# Designing a minibinder against a JAB domain protein

The target is a JAB domain-containing protein from the TACK group.

Target sequence: MKVSMGRMLLEAMLGLAREQHPHEVVLLLRGRTKGDTVRVEDFLVPPLAVGGSGFAEFPLHMLPIDFSIVGTAHSHPSGVLRPSVGDLNHFYGRIMILLAHPYTLTKAAAFNARGERLPIEVRD

Starting binder: RIAEIKSFIRTLEKAIRQVEFELAAVEAAGDDSAEGKEIERRKERMIRFLKRDLAEAKEELKEEEEAEARQ

The two are predicted to dock like this:
């Protein structure tokens, strides 16, 4: 399984994470799955989070039904480019994208529900 | 290329509308505490960042459309 997304979209996500640092950013990823590829076409700023300030506190169960949501993205101000056990226990959709400080293109990574890294094919 | 830039512009416009809606809701709640004011400032910074990206994307679109017209 691999992830495909546009460079402009990925750079905007990294920029949002940078602008909000050290506060965590959480985004929903919209797109479609075709064969072994998850194509990310869009991101959504999720509705106001209930009480929380990070991914682990984001109430995934309160999201509207939206079948085009393929996964989530969130930032790691610590710079760790691997999901925690808590991240994986809070997994939603087909993919999870992590954006780690200092939020360059090389500090973005995608993972499946087992925490295995997925290739990201960035479209120019 | 033009189609991808247009799609990205729509993404940014939707994101801006969502954050503006939430900022208005936070302002209407009237939480004058330090925490409430910090939430407002973060949303304002997010809006400014997104609008800057939007302006850049719109300029890139204009350049691409002009280049296409010259062919």
């Amino acid at each position: 399984m691999k992830v495909s997304m546009g460079r402009m979209l990925l750079e905007a996500m990294l920029g949002l994470a940078r602008e909000q640092h050290p506060h965590e950013v959480v985004l929903l990823l919209r797109g479609r799955t075709k064969g072994d590829t998850v194509r990310v076409e869009d991101f959504l700023v999720p509705p106001l989070a209930v009480g929380g300030s990070g991914f682990a506190e984001f109430p995934l169960h309160m999201l509207p039904i939206d079948f085009s949501i393929v996964g989530t993205a969130h930032s790691h101000p610590s710079g760790v480019l691997r999901p925690s056990v808590g991240d994986l226990n809070h997994f939603y959709g087909r993919i999870m994208i992590l954006l780690a400080h200092p939020y360059t293109l090389t500090k973005a990574a995608a993972f499946n529900a087992r925490g295995e890294r997925l290739p990201i094919e960035v479209r120019d | 290329r033009i189609a991808e830039i247009k799609s990205f512009i729509r993404t940014l416009e939707k994101a801006i509308r969502q954050v503006e809606f939430e900022l208005a809701a936070v302002e209407a709640a009237g939480d004058d505490s330090a925490e409430g004011k910090e939430i407002e400032r973060r949303k304002e910074r997010m809006i400014r960042f997104l609008k800057r990206d939007l302006a850049e994307a719109k300029e890139e679109l204009k350049e691409e459309e002009e280049a296409e017209a010259r062919q």

All structures and outcomes here come from computer prediction, so real binding may differ.

## The polar edge of the interface

Trial 1 is E22->Q, in the binder's first helix. The glutamate packs against target P47 and L48 and hydrogen-bonds to the L48 backbone. Predicted affinity rises, and this design becomes the reference, the base for further mutations. Q22 stays against target P47, and both it and binder Q18 now hydrogen-bond to the backbone of target V45. An amide can donate a hydrogen bond where a carboxylate cannot, which may suit this loop.

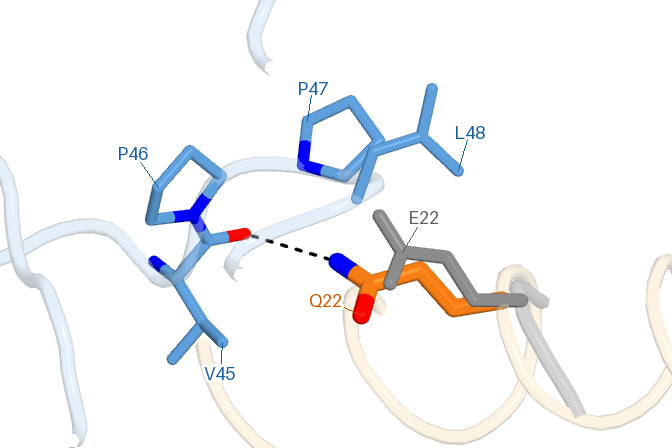
E22->Q beside target V45, P46, P47 and L48, with the old side chain gray, the new one orange and the target blue. Dashes in these pictures mark polar contacts in a single prediction; the text counts only contacts that most of the models share.

Trial 2, R45->G, removes a second-helix arginine that only grazes target E19 and Q20. Predicted affinity holds steady, so the reference stays. Glycine still brushes target E19, and the long side chain apparently contributes little here.

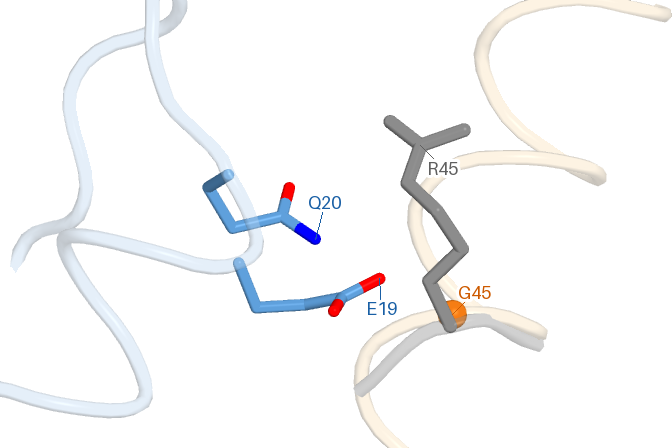
R45->G near target E19 and Q20.

In trial 3, K14->R changes a lysine that forms a salt bridge with target D42 while sitting near the positive target R30. The modelled interaction is about as strong as before. Arginine inherits both the attraction and the repulsion, probably leaving the balance intact.

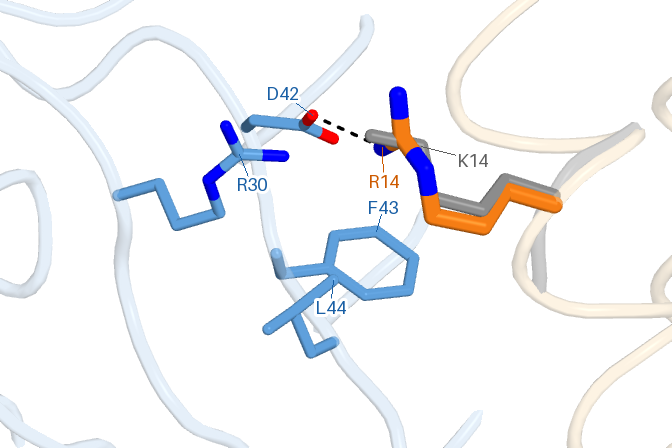
K14->R with target R30, D42, F43 and L44.

Trial 4 combines R42->E/M46->L in the second helix. Binder R42 hydrogen-bonds to target Q20 and the E24 backbone and rests on H23, while binder M46 lies against target L16 and Q20. The pair is predicted to weaken binding sharply. E42 is left with a hydrogen bond to target H23, L46 no longer reaches target L16, and binder Q22 loses its hold on the loop. Placing a negative charge near target E24 may hurt, though either mutation could be responsible.

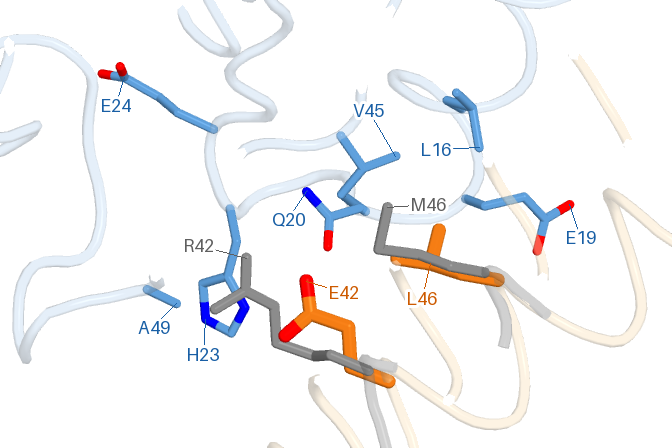
R42->E/M46->L among target L16, Q20, H23 and E24.

## The patch around target M8

Trial 5 is E4->K/F8->Y. Binder E4 makes a salt bridge with target R123, and binder F8 covers target M8, L9 and A12. Predicted affinity falls. Y8 covers the same residues, but K4 trades the bridge for a hydrogen bond to the target D124 backbone, and binder I5 leaves target M8. The reversed charge or a hydroxyl on a greasy patch could explain the drop.

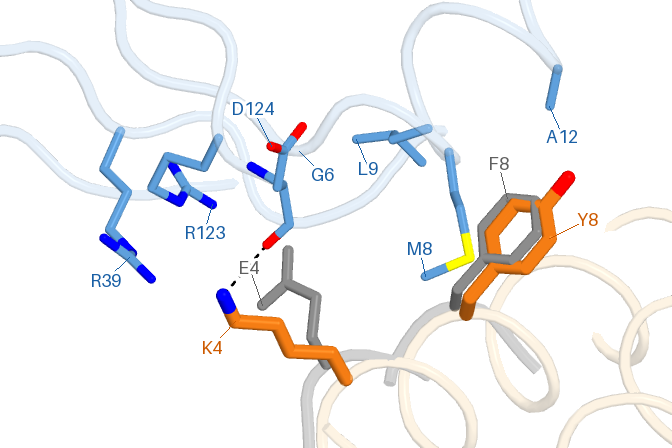
E4->K/F8->Y with target M8, L9, A12, R123 and D124.

Trial 6, F8->H/Q22->D, alters that same phenylalanine and the glutamine bonded to the target V45 backbone. The modelled interaction gets much weaker. H8 packs only against target M8, and D22 merely skims target P46 and P47. Both replacements are smaller, and both ends of the helix seem to lose their grip.

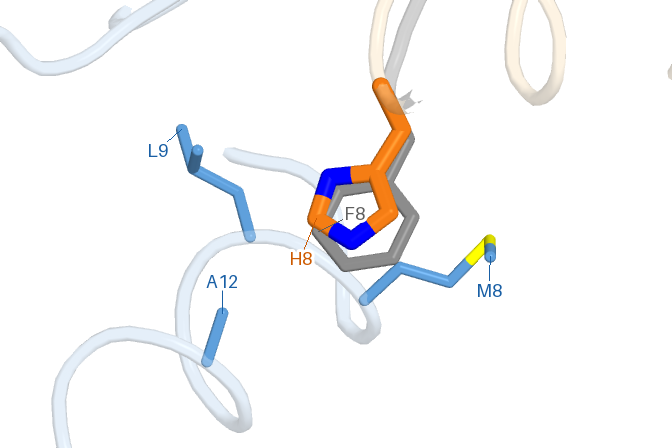
F8->H beside target M8, L9 and A12.

Trial 7 pairs F8->Y/V19->F, changing the ring over target M8, L9 and A12 and a valine resting on target V45. Predicted binding weakens. Y8 adds a hydrogen bond to the target M8 backbone and F19 reaches target L16, but binder I5 and Q18 lose their hold on target M8 and L44, respectively. The extra bulk may shift the helix.

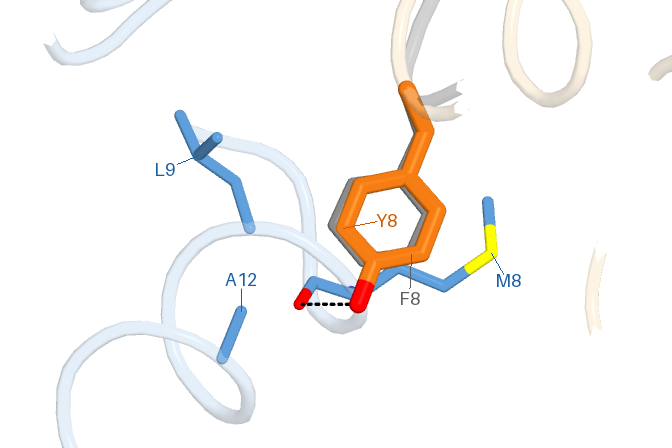
F8->Y against target M8, L9 and A12.

Trial 8 is F8->L/Q22->Y, again at the residues facing the target's M8 patch and V45 backbone. Predicted affinity drops. Y22 keeps the backbone bond and spreads over target V45, P46 and P47, but L8 packs only on target M8, and binder R42 loses its bonds to target Q20. Those losses plausibly outweigh the new packing.

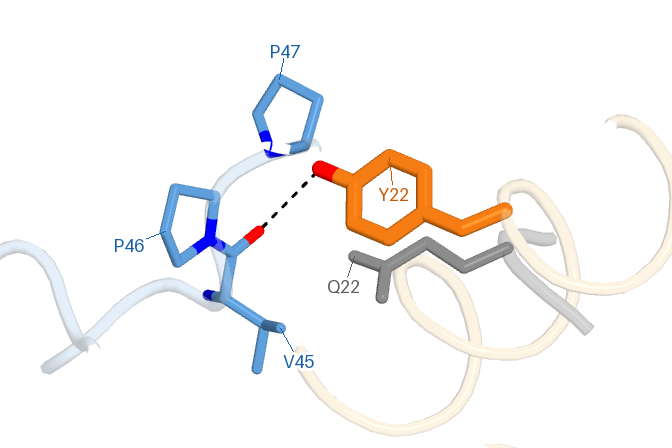
Q22->Y along target V45, P46 and P47.

## Along both binder helices

Trial 9, E56->K, reverses a second-helix charge that has no lasting contact with the target. Predicted affinity is essentially unchanged. The lysine finds no partner either, so this position is probably too distant to matter.

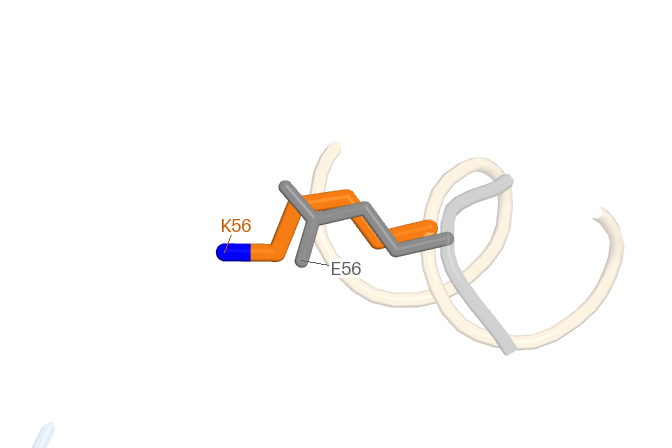
E56->K, with no target residue close enough to draw.

Trial 10 makes L12->Q/R42->K. The leucine only brushes target A12, while the arginine engages target Q20, H23 and E24. Predicted affinity falls steeply. Q12 remains marginal, and K42 keeps target H23 and a backbone bond to Q20 but loses the other hydrogen bonds. Charge alone may not replace arginine's branched donor group, although a polar residue at position 12 could also disturb the binder's own packing.

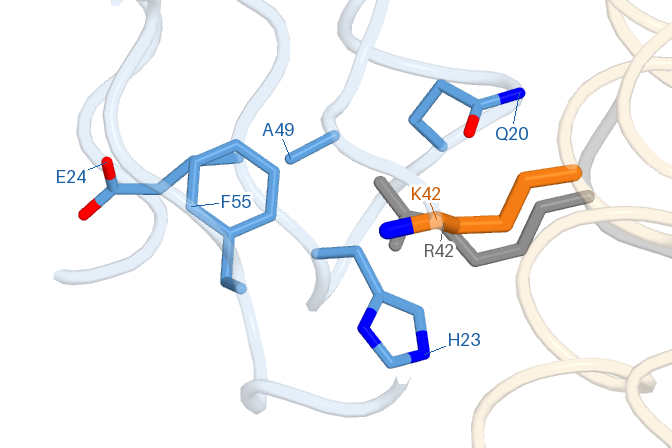
R42->K near target Q20, H23 and E24.

Trial 11 is F8->L/F49->I. Binder F8 covers the target's M8 patch, and binder F49 lies across target A12, G15, L16 and E19. The modelled interaction barely changes. L8 reaches target M8 and L9, and I49 only target E19. New contacts elsewhere, including a salt bridge from binder E4 to target R39, may compensate for the lost packing.

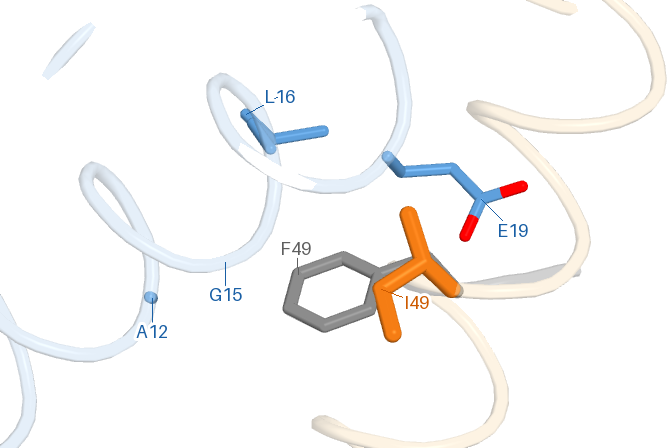
F49->I opposite target A12, G15, L16 and E19.

Trial 12, E4->I, replaces the glutamate paired with target R123. Predicted affinity stays level. Isoleucine just grazes target M8 and D124, which suggests the salt bridge is dispensable.

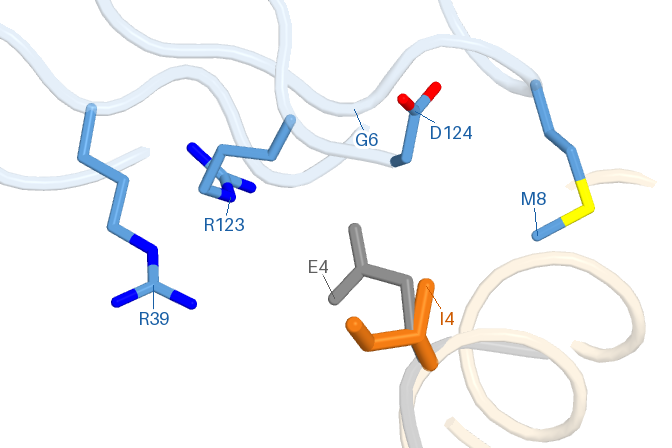
E4->I near target M8, R39, R123 and D124.

Trial 13 makes F8->L by itself, removing the ring over target M8, L9 and A12. This is predicted to weaken binding. Leucine keeps target M8 and L9 but falls short of A12, so the ring's reach likely matters. The same mutation comes with no net cost in trial 11, a difference the contacts do not clearly explain.

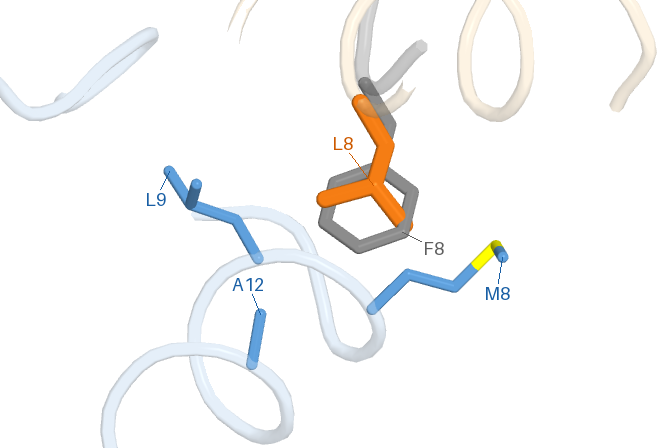
F8->L with target M8, L9 and A12.

Trial 14, R42->P/F49->Y, changes the arginine at target Q20, H23 and E24 and the ring spanning target A12 to E19. The modelled interaction becomes far weaker. P42 keeps a backbone bond to target Q20 and touches V50 but gives up H23 and E24, while Y49 loses target A12. Proline may also distort the helix. Each sharp drop involving R42 includes another mutation, so its share remains uncertain.

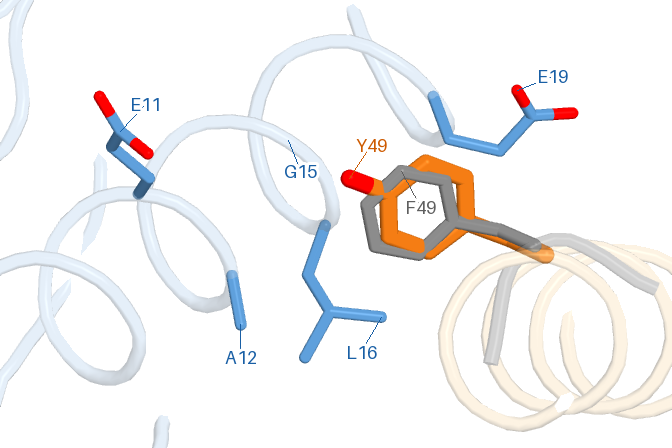
F49->Y beside target A12, G15, L16 and E19.

## The binder's N-terminal end

Trial 15 is E4->Y, again replacing the partner of target R123. No real change in binding is predicted. Tyrosine packs against target G6 and M8 and hydrogen-bonds to the M8 and L9 backbone, while binder I5 loses target M8. Gains and losses seem to cancel.

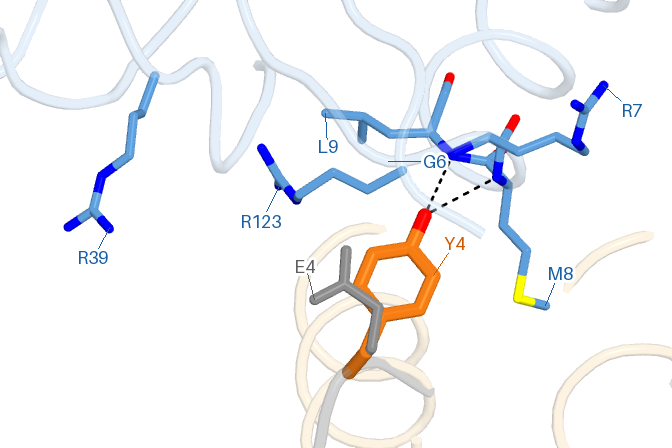
E4->Y among target G6, M8, L9 and R123.

Trial 16 combines R1->E/D53->E. The terminal arginine lightly touches target D124, and the second-helix aspartate lightly touches target A12. Predicted affinity rises, making this the new reference. Neither glutamate holds a steady contact with the target, so the contacts do not explain the gain.

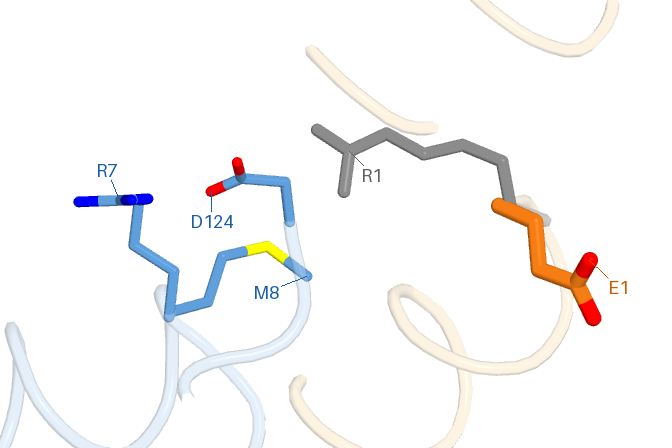
R1->E with target R7, M8 and D124.

## Around target L16 and V45

Trial 17 is Q18->V/M46->K. Binder Q18 rests on target L44 and bonds to the V45 backbone, and binder M46 packs against target L16 and Q20. Predicted affinity falls dramatically, and the binder can no longer be placed reliably. Valine lacks a hydrogen-bonding side chain and lysine brings charge to a nonpolar spot, so either could be the cause.

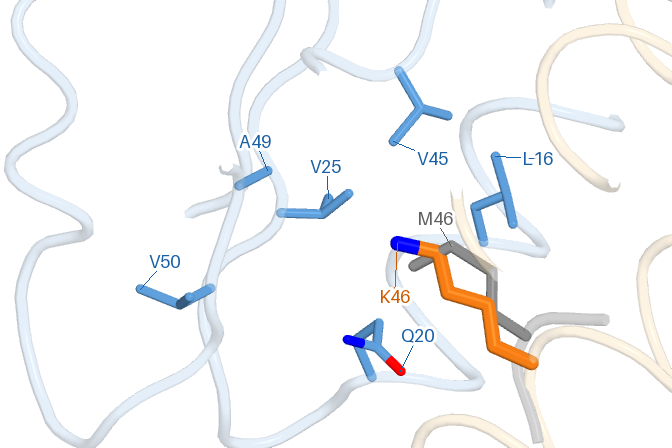
M46->K near target L16, Q20 and V45.

Trial 18, K43->Y/L50->F, changes second-helix residues that touch target V50 and L16, respectively. The pair is predicted to strengthen binding and becomes the reference. Y43 packs against target L48 and hydrogen-bonds to its backbone, F50 spans target L16, F43 and V45, and binder E38 gains a bond to target H23. The rings probably fill nonpolar space better, though their separate effects are unknown.

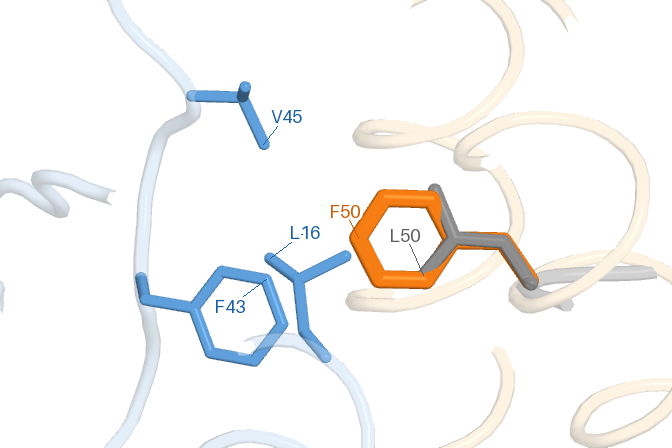
L50->F against target L16, F43 and V45.

Trial 19 makes F49->N/E53->P. The phenylalanine covers target A12, G15, L16 and E19, while the glutamate at most brushes target A12. The modelled interaction weakens. N49 touches only target E19, P53 has no stable contact, and binder R52 loses its salt bridge to target E19. Since I49 sheds similar packing in trial 11 without a net cost, asparagine's polarity or proline's strain on the helix may matter more.

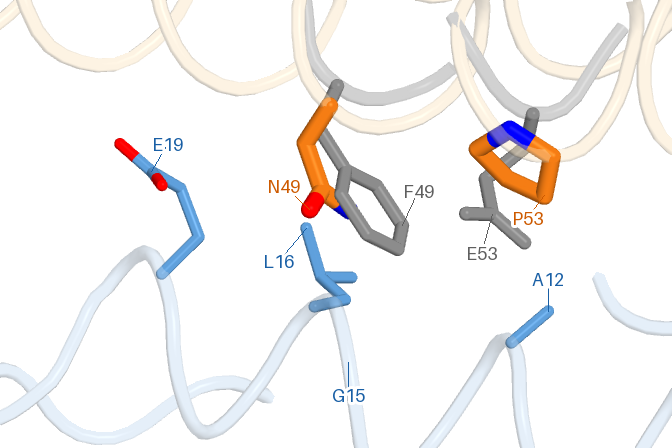
F49->N/E53->P near target A12, G15, L16 and E19.

## The whole interface

The best design comes from trial 18 and carries R1->E/E22->Q/K43->Y/L50->F/D53->E. Its interface is modelled with confidence, and its predicted affinity is far above that of the starting binder.

Final binder: EIAEIKSFIRTLEKAIRQVEFQLAAVEAAGDDSAEGKEIERRYERMIRFFKRELAEAKEELKEEEEAEARQ

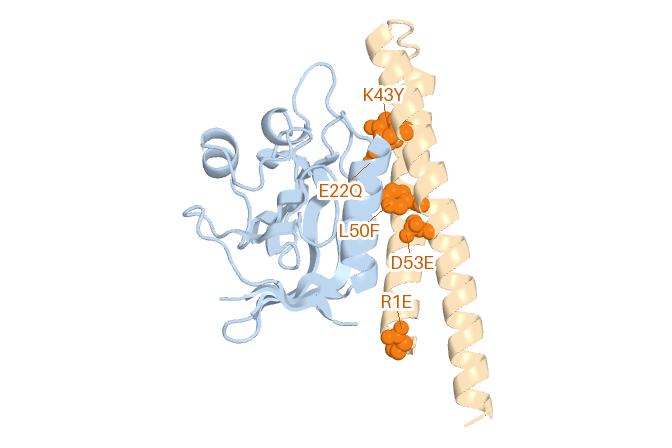
The final complex, with the target pale blue, the binder pale orange and the mutated side chains as orange spheres.

The predictions favor a nonpolar centre with hydrogen bonds around its rim. On the binder, that means phenylalanine at 8 over target M8, L9 and A12, methionine at 46 and a hydrophobic residue at 49 along the target's L16 helix, and the Y43/F50 pair against target L48, L16, F43 and V45. At the rim, they favor glutamines at binder positions 18 and 22 for the target V45 backbone, and arginine at 42 for target Q20, H23 and E24. Binder positions 4, 14, 45 and 56 tolerate the single mutations tried.

The predictions argue against shrinking binder F8, replacing R42, shortening Q18 or Q22, adding polar groups to the nonpolar centre and putting proline in the second helix. Apart from F8->L, these warnings rest on paired mutations, so they are less certain for any one position.